Side-chain changes in a minibinder for a Natronorubrum endonuclease domain

The target was a PD(D/E)XK endonuclease domain-containing protein from Natronorubrum.

Target sequence: MLDRTTCYENLEEPQKRGHATEAIIQSAFVLRDVPVLVPTYGTDAYDLVVEVGGQFHRLECKTAYRSGAGTVAFETVSNHHRRDDYGGCGYNGRAAYFAVYDPVNDNRYLIPVSEGTGERMELRFRETAADGTPTIDRAEEYLLDDRLEDLRRS

Starting binder sequence: SEWELIARAIEFLAELDPDGPRFRGRVVWLRDDGSLVQTEVEAEPDPDTGGPRIISMRVLVYPRAR

The two are predicted to dock like this:
């Protein structure tokens, strides 16, 4: 039986891993009875849109990777950089959330973009003897099911 | 309704990507019977209203596998 982390890492081309993550995220929302909007043309600021609570939410999809003994991380710098210079009426909305697939733990996270400052966000999934600090973000706080439930209630 | 979802989705996507002569995308959801619906849409700005005018729409329904 192949370990799922090993299978994901065998996708040697970063573009293939990105497509796999987007497919996983789309499926995760659809299976949870959430409609998904998929723009065919690339946009400057997001990958997918989901409809929750009667509102549309823009998502940027990310793949997490192991960053430490009990941590995963993903990059918070967007690769959707493109100048939007279509005159004064244009609006290029940015993603409201990162939708993250974590192949290390087979977890899916939904994380407000405002909480992913800097260039990288690290999530702790296991306590380790080397790290007692309470200030690192915890992966369990961002699990998709819990955050989706919160969005449905608001 | 499914039509209202599609209409709102088209308007939303048109507002976010107004820079092209047209936009296209798809809306994906599950029906209560477990079938998967993918609605592919291509639209352009309507010169009279400023909103989207549908160029083409294709609805693909995949029944629940048994």
């Amino acid at each position: 039986m192949l370990d799922r982390t090993t299978c994901y890492e065998n996708l040697e081309e970063p573009q293939k891993r990105g497509h796999a993550t987007e497919a996983i995220i789309q499926s995760a929302f659809v299976l949870r009875d959430v409609p998904v909007l998929v723009p065919t043309y690339g946009t400057d600021a997001y990958d997918l849109v989901v409809e929750v609570g009667g509102q549309f939410h823009r998502l940027e999809c990310k793949t997490a990777y192991r960053s430490g003994a009990g941590t995963v991380a993903f990059e918070t710098v967007s690769n959707h950089h493109r100048r939007d210079d279509y005159g004064g009426c244009g609006y290029n909305g940015r993603a409201a959330y990162f939708a993250v697939y974590d192949p290390v733990n087979d977890n899916r996270y939904l994380i407000p973009v405002s909480e992913g400052t800097g260039e990288r966000m690290e999530l702790r999934f296991r306590e380790t003897a080397a790290d007692g600090t309470p200030t690192i973000d915890r992966a369990e706080e961002y699990l998709l099911d819990d955050r989706l439930e919160d969005l449905r209630r608001s | 309704s499914e039509w209202e979802l599609i209409a709102r989705a088209i308007e939303f996507l048109a507002e976010l990507d107004p820079d092209g002569p047209r936009f296209r995308g798809r809306v994906v959801w599950l029906r209560d019977d477990g079938s998967l619906v993918q609605t592919e849409v291509e639209a352009e700005p309507d010169p009279d209203t400023g909103g989207p005018r549908i160029i083409s729409m294709r609805v693909l329904v995949y029944p629940r596998a048994r």

All structures and all effects of mutations on binding were computed predictions, not measurements.

1. F12M+L30N changed binder Phe12, which lay in the first helix against target Val49, Phe56 and Arg58, and binder Leu30, which touched target Val30 from the first strand. The variant was predicted to weaken binding. Met12 kept the same partners and Asn30 hydrogen-bonded to target Asp33 and the Val30 backbone, but binder Val28 lost contact with Val30. The new bonds may not have repaid the loss of nonpolar packing, although either mutation could have been responsible.

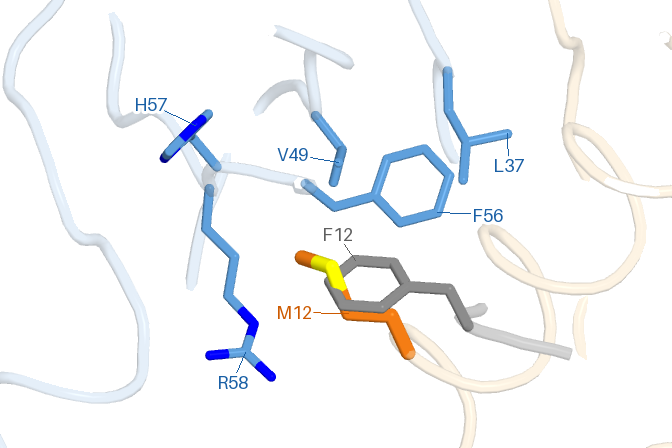
F12M beside target Leu37, Val49, Phe56 and Arg58, with the old side chain gray, the new one orange and target residues blue. These views use one predicted model apiece and draw its polar contacts as dashes; the description keeps to bonds found in a majority of the models.

2. L5V shortened a helix residue that rested on target Pro35 and Glu51. Predicted binding fell sharply. Val5 touched only Pro35, and a new contact between binder Leu30 and target Leu31 did not compensate. The site probably needed the reach of leucine.

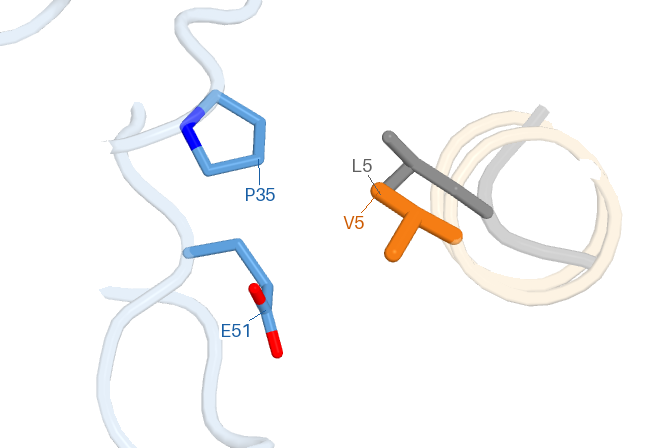
L5V with target Pro35 and Glu51.

3. L16Q placed an amide where the helix had packed against target Tyr46 and Arg58. This was predicted to strengthen binding, and the variant became the current lead. Gln16 gave up that packing for a hydrogen bond to Arg58, while binder Leu5 gained contact with target Phe56. A hydrogen-bond acceptor plausibly suited the charged end of the arginine better than a hydrocarbon did.

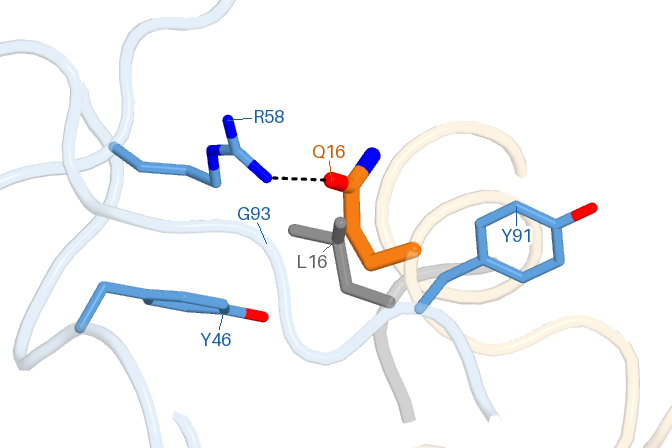
L16Q among target Tyr46, Arg58, Tyr91 and Gly93.

4. D17E+R24H altered binder Asp17, a loop residue that grazed target Tyr91, and Arg24, a strand residue that hydrogen-bonded to target Thr40 and packed against Thr40 and Tyr41. Predicted binding was essentially unchanged, so the current lead stayed. Glu17 found no lasting partner and binder Gly25 lost a bond to Thr40, but His24 reproduced the arginine's contacts. Those bonds came from the binder's main chain, which may explain the tolerance.

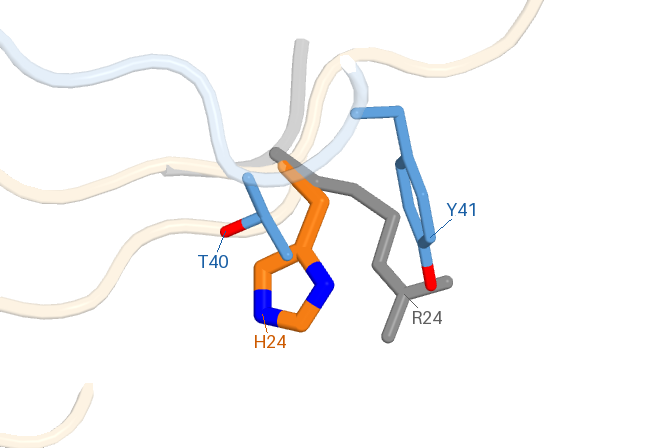
R24H next to target Thr40 and Tyr41.

5. A9D+Q16N replaced binder Ala9, which faced target Leu37 and Phe56 from the helix, and shortened Gln16, the partner of target Arg58. The model predicted much weaker binding. It could not place the binder reliably, so new contacts could not be assigned. A charge against two nonpolar residues was a likely cost, though the shorter amide might also have missed Arg58.

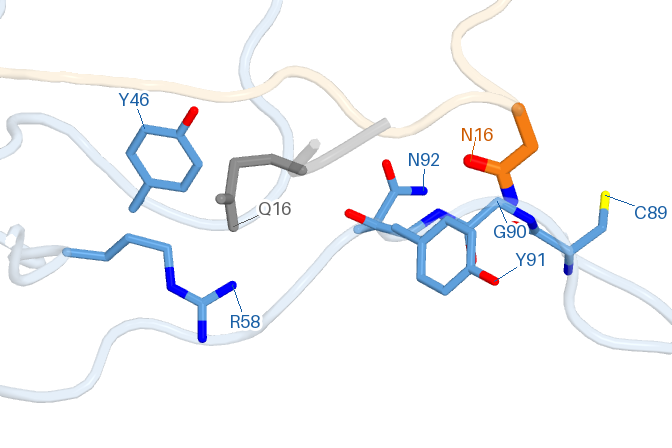
Q16N, with the variant laid onto the earlier design's pose, near target Tyr46, Arg58 and Tyr91.

6. E15F put an aromatic ring at a helix position with no persistent target contact. It was predicted to weaken binding. Phe15 found no partner either, while binder Leu5 and Ala9 lost target Phe56 and binder Gly25 lost its bond to target Thr40. The effect appeared indirect, and the contacts did not reveal its cause.

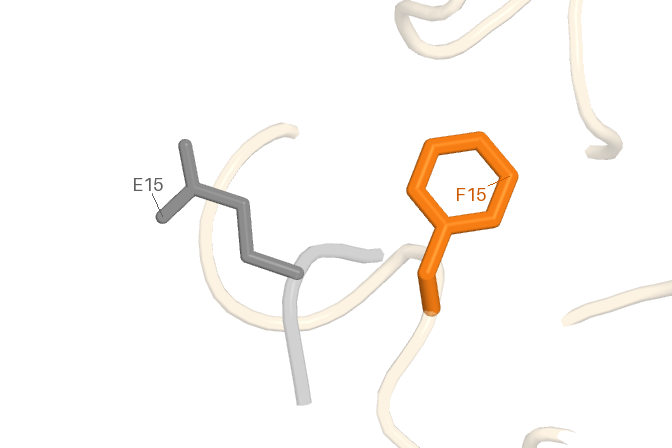
E15F, with the old binder laid onto the new pose and no target residue near enough to draw.

7. A9W+Q16M enlarged the alanine facing target Leu37 and Phe56 and removed the amide bonded to target Arg58. A large loss of binding was predicted. Trp9 touched both of alanine's partners and Met16 lay against target Arg58 and Gly93, but the hydrogen bond was gone and binder Leu13 lost Leu37. The bulky indole may have propped the helix away, adding to any cost of the missing bond.

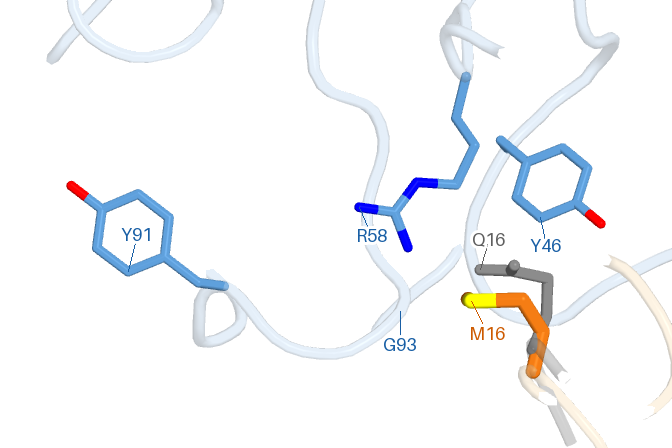
Q16M among target Tyr46, Arg58, Tyr91 and Gly93.

8. A9W+V28M combined the same replacement of Ala9 with a change at binder Val28, whose backbone paired with target Val36. Binding was predicted to be far weaker. Met28 kept the pairing and added packing on Val36, whereas Trp9 touched only target Leu37. Binder Leu13 again lost Leu37, and Gly25 lost its bond to target Thr40. The repeated pattern suggested crowding by tryptophan, although that mutation was never tested alone.

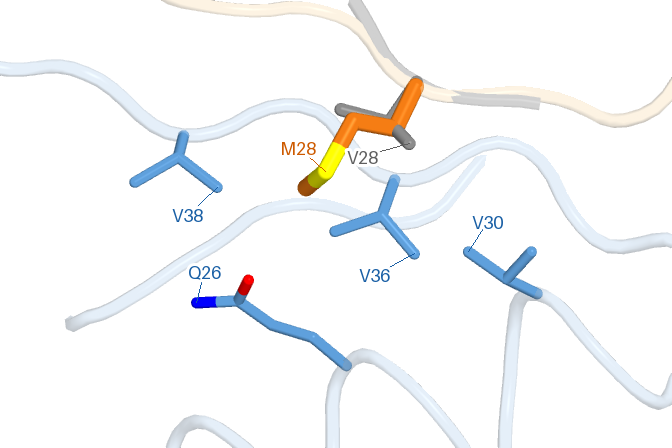
V28M with target Gln26, Val30, Val36 and Val38.

9. G20A+V28T changed a binder loop glycine with no regular target contact and the valine paired with target Val36. Predicted binding improved, making this variant the current lead. Ala20 stayed clear of the target, while Thr28 kept the pairing and packed against target Val30. Binder Leu13 gained target Pro39, although binder Gly25, Arg26 and Val27 each lost a contact. Threonine's branched shape suits a strand and alanine may have stiffened the loop, but their contributions could not be separated.

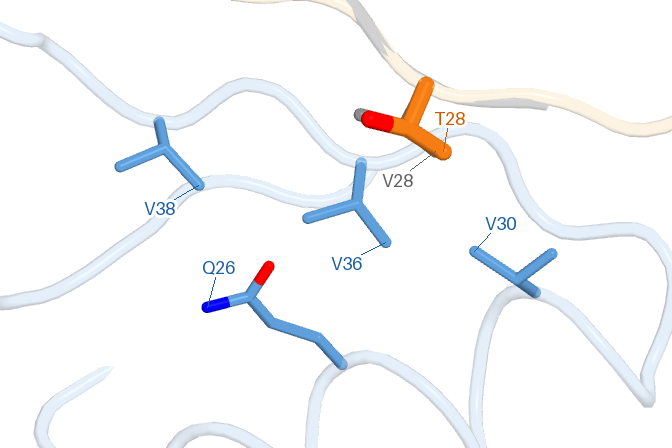
V28T with target Gln26, Val30, Val36 and Val38.

10. A9V+L36N altered binder Ala9, against target Leu37 and Phe56, and binder Leu36, which only brushed target Val30 from the second strand. The pair was predicted to weaken binding greatly. No dependable pose emerged. Asparagine favors strands less than leucine does and might have unsettled the binder's sheet, but this variant alone could not apportion the loss.

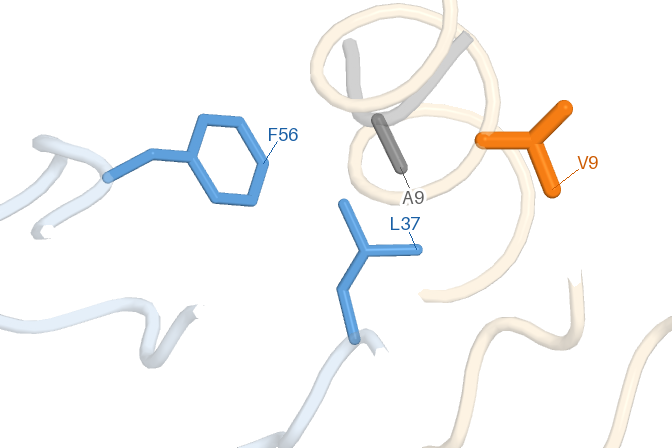
A9V, with the variant laid onto the earlier design's pose, beside target Leu37 and Phe56.

11. L13R introduced a charge where the helix rested on target Leu37 and Pro39. Weaker binding was predicted. Arg13 left both residues and hydrogen-bonded to the backbone of target Gly42. Binder Arg26 gained a bond to target Gln26 and binder Val27 regained Leu37, while Ala9 lost target Phe56. The added polar contacts were apparently worth less than leucine's cover of a nonpolar patch.

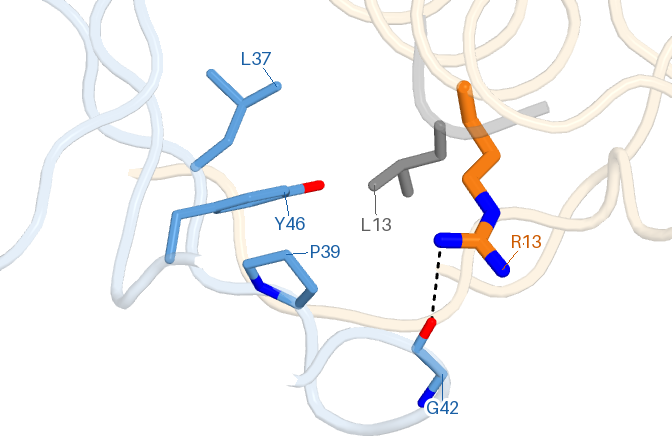
L13R with target Leu37, Pro39, Gly42 and Tyr46.

12. L5H+E15L replaced binder Leu5, which packed against target Pro35, Glu51 and Phe56, and Glu15, which had no stable partner. Predicted binding dropped steeply. His5 only skimmed Pro35 and Glu51, Leu15 just reached target Tyr91, and binder Ala9 lost Phe56. As with L5V, poorer packing at position 5 was a plausible cause, though replacing Glu15 had also been unfavorable before.

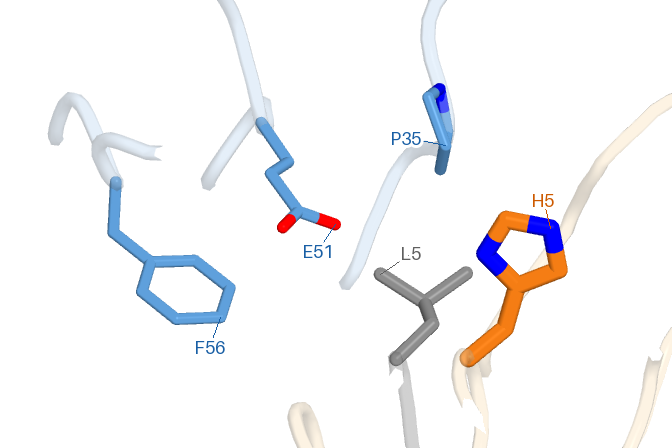
L5H with target Pro35, Glu51 and Phe56.

13. F12Y+D17N added a hydroxyl to the ring lying on target Val49, Phe56 and Arg58, and neutralized a loop aspartate that by then had no steady contact. The variant was predicted to bind much more weakly. Tyr12 lost Arg58, binder Leu5 and Ala9 both lost Phe56, and Asn17 remained unpartnered. The hydroxyl may have shifted the ring and the helix with it, but an effect on the loop was not excluded.

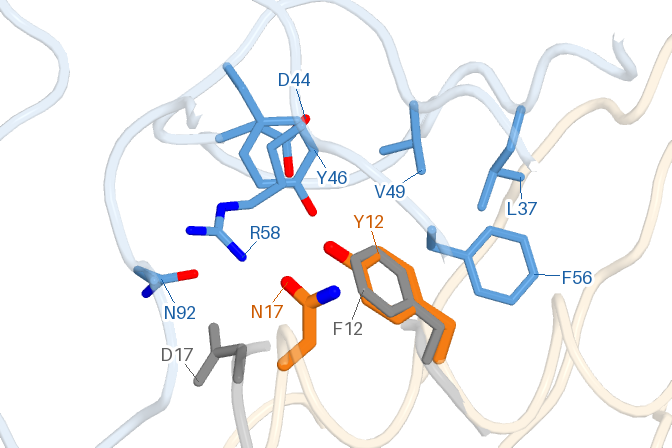
F12Y+D17N with target residues including Tyr46, Val49, Phe56 and Arg58.

14. A9S added a single hydroxyl to the binder residue facing target Leu37 and Phe56. This was predicted to weaken binding severely. The model no longer settled on a reliable pose. Because serine is only slightly larger than alanine, the likelier causes were a polar group buried in a nonpolar site and serine's lower preference for helices.

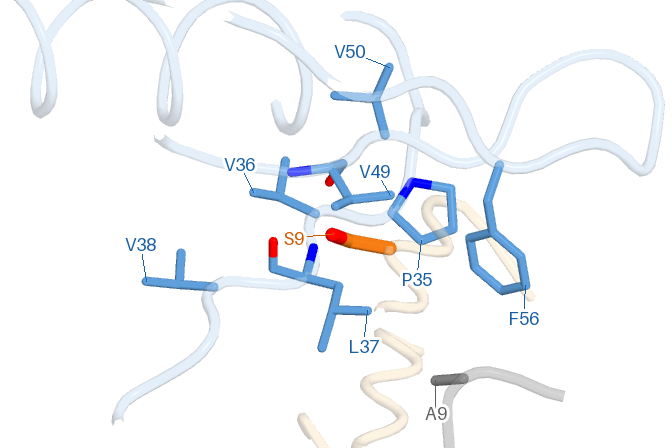
A9S, with the variant laid onto the earlier design's pose, near target Leu37, Val49 and Phe56.

15. D19E lengthened an acidic binder loop residue that made no sustained target contact. The prediction showed no appreciable change in binding, and the current lead was retained. Glu19 was equally unengaged, as might be expected when the same charge is kept outside the interface.

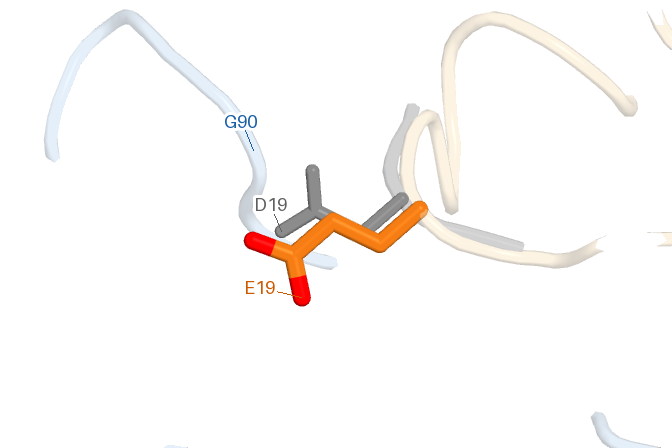
D19E near target Gly90.

16. F12D+P18L exchanged the ring on target Val49, Phe56 and Arg58 for a carboxylate and replaced a binder loop proline that had no target partner. Binding was predicted to suffer heavily. The binder could not be positioned with confidence. Aspartate might in principle pair with Arg58, but it probably could not cover Val49 and Phe56, and losing the proline may also have loosened the loop.

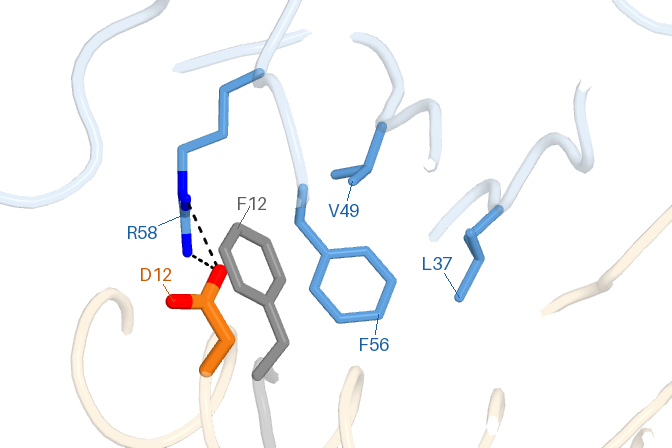
F12D with target Leu37, Val49, Phe56 and Arg58.

17. F23W+W29K changed two residues of the binder's first strand: Phe23, with no steady target contact, and Trp29, which rested on target Pro35. The pair was predicted to strengthen binding, and the variant became the current lead. Trp23 remained off the target, Lys29 still touched Pro35, and binder Val27 regained target Leu37. Lysine's hydrocarbon stem apparently sufficed against the proline, but the contacts neither clearly explained the gain nor tied it to one mutation.

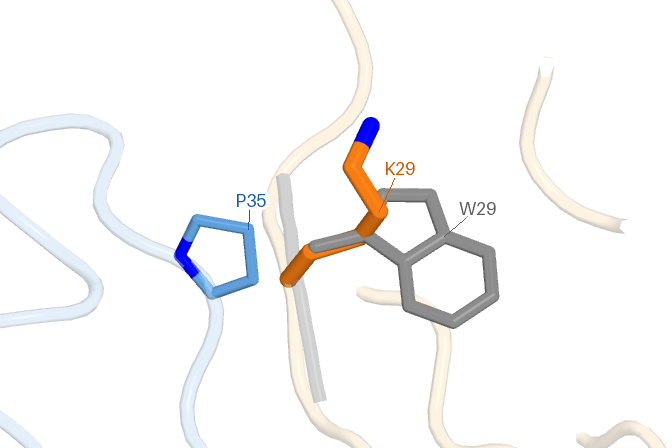
W29K beside target Pro35.

18. R22F replaced a binder loop arginine that leaned on target Tyr41. Predicted binding stayed about level, and the mutation was not kept. Phe22 leaned on the same tyrosine, suggesting that either a flat guanidinium group or an aromatic ring could serve there.

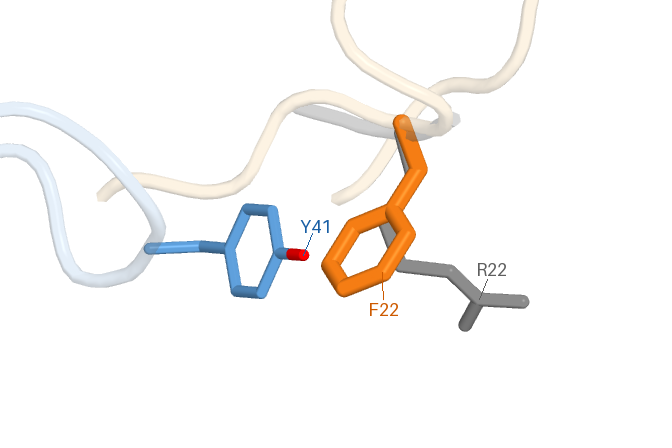
R22F beside target Tyr41.

19. A9V, this time alone, added two methyl groups to the residue facing target Leu37 and Phe56. It was predicted to leave binding much the same, so the current lead stood. Val9 kept both contacts, suggesting room for a modestly larger nonpolar group. This pointed to L36N as the main liability in variant 10, although the binder had changed at two other positions since then.

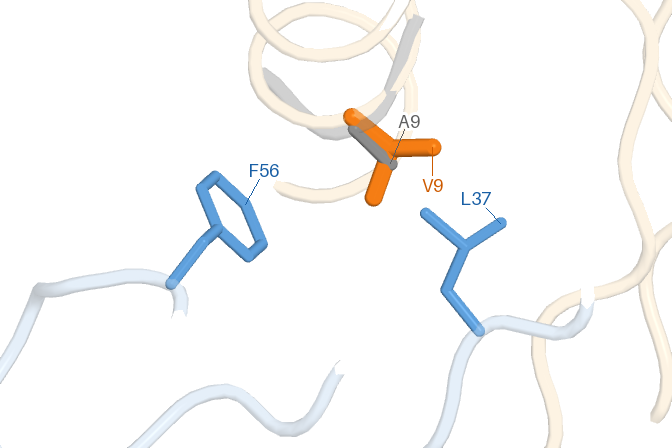
A9V beside target Leu37 and Phe56.

The best design was variant 17, carrying L16Q+G20A+F23W+V28T+W29K. It had a confidently modelled interface and was predicted to bind far more strongly than the starting design.

Final binder sequence: SEWELIARAIEFLAEQDPDAPRWRGRVTKLRDDGSLVQTEVEAEPDPDTGGPRIISMRVLVYPRAR

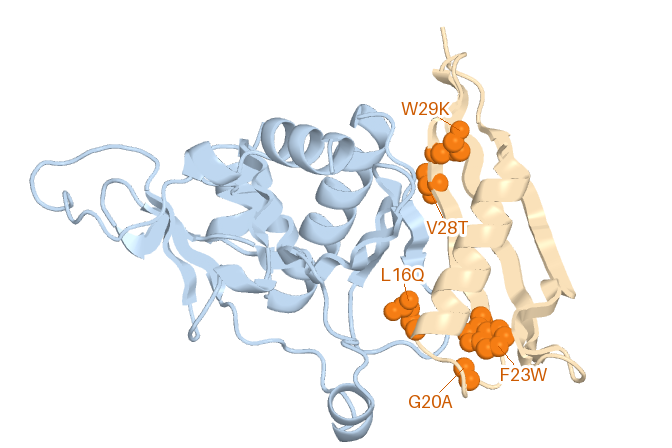
The whole final complex, with the target pale blue, the binder pale orange and side chains that differ from the start shown as orange spheres.

The predictions favored a helix whose nonpolar face fitted closely over target Pro35, Leu37, Pro39, Val49 and Phe56. On the binder, this meant leucine at positions 5 and 13, phenylalanine at 12, and a small nonpolar residue, alanine or valine, at 9. Polar contacts flanked this patch: Arg8, which was never varied, formed a salt bridge with target Glu51, and Gln16 hydrogen-bonded to target Arg58.

Alongside the helix, the favored designs paired the backbones of binder residues 24, 26 and 28 with target Thr40, Val38 and Val36. Side chains in this region were more flexible in identity, with arginine or phenylalanine at 22 and arginine or histidine at 24 serving against target Tyr41. The best design also placed Val27 on target Leu37, Lys29 on target Pro35, and Thr28 and Leu30 on target Val30.

The predictions disfavored shortening Leu5, putting polar groups at 9 or 13, and placing phenylalanine at 15. Paired mutations also argued, less directly, against tryptophan at 9, replacement of Phe12 and asparagine at 36. New hydrogen bonds helped predicted binding beside Arg58, but did not make up for lost packing on Leu37 and Pro39.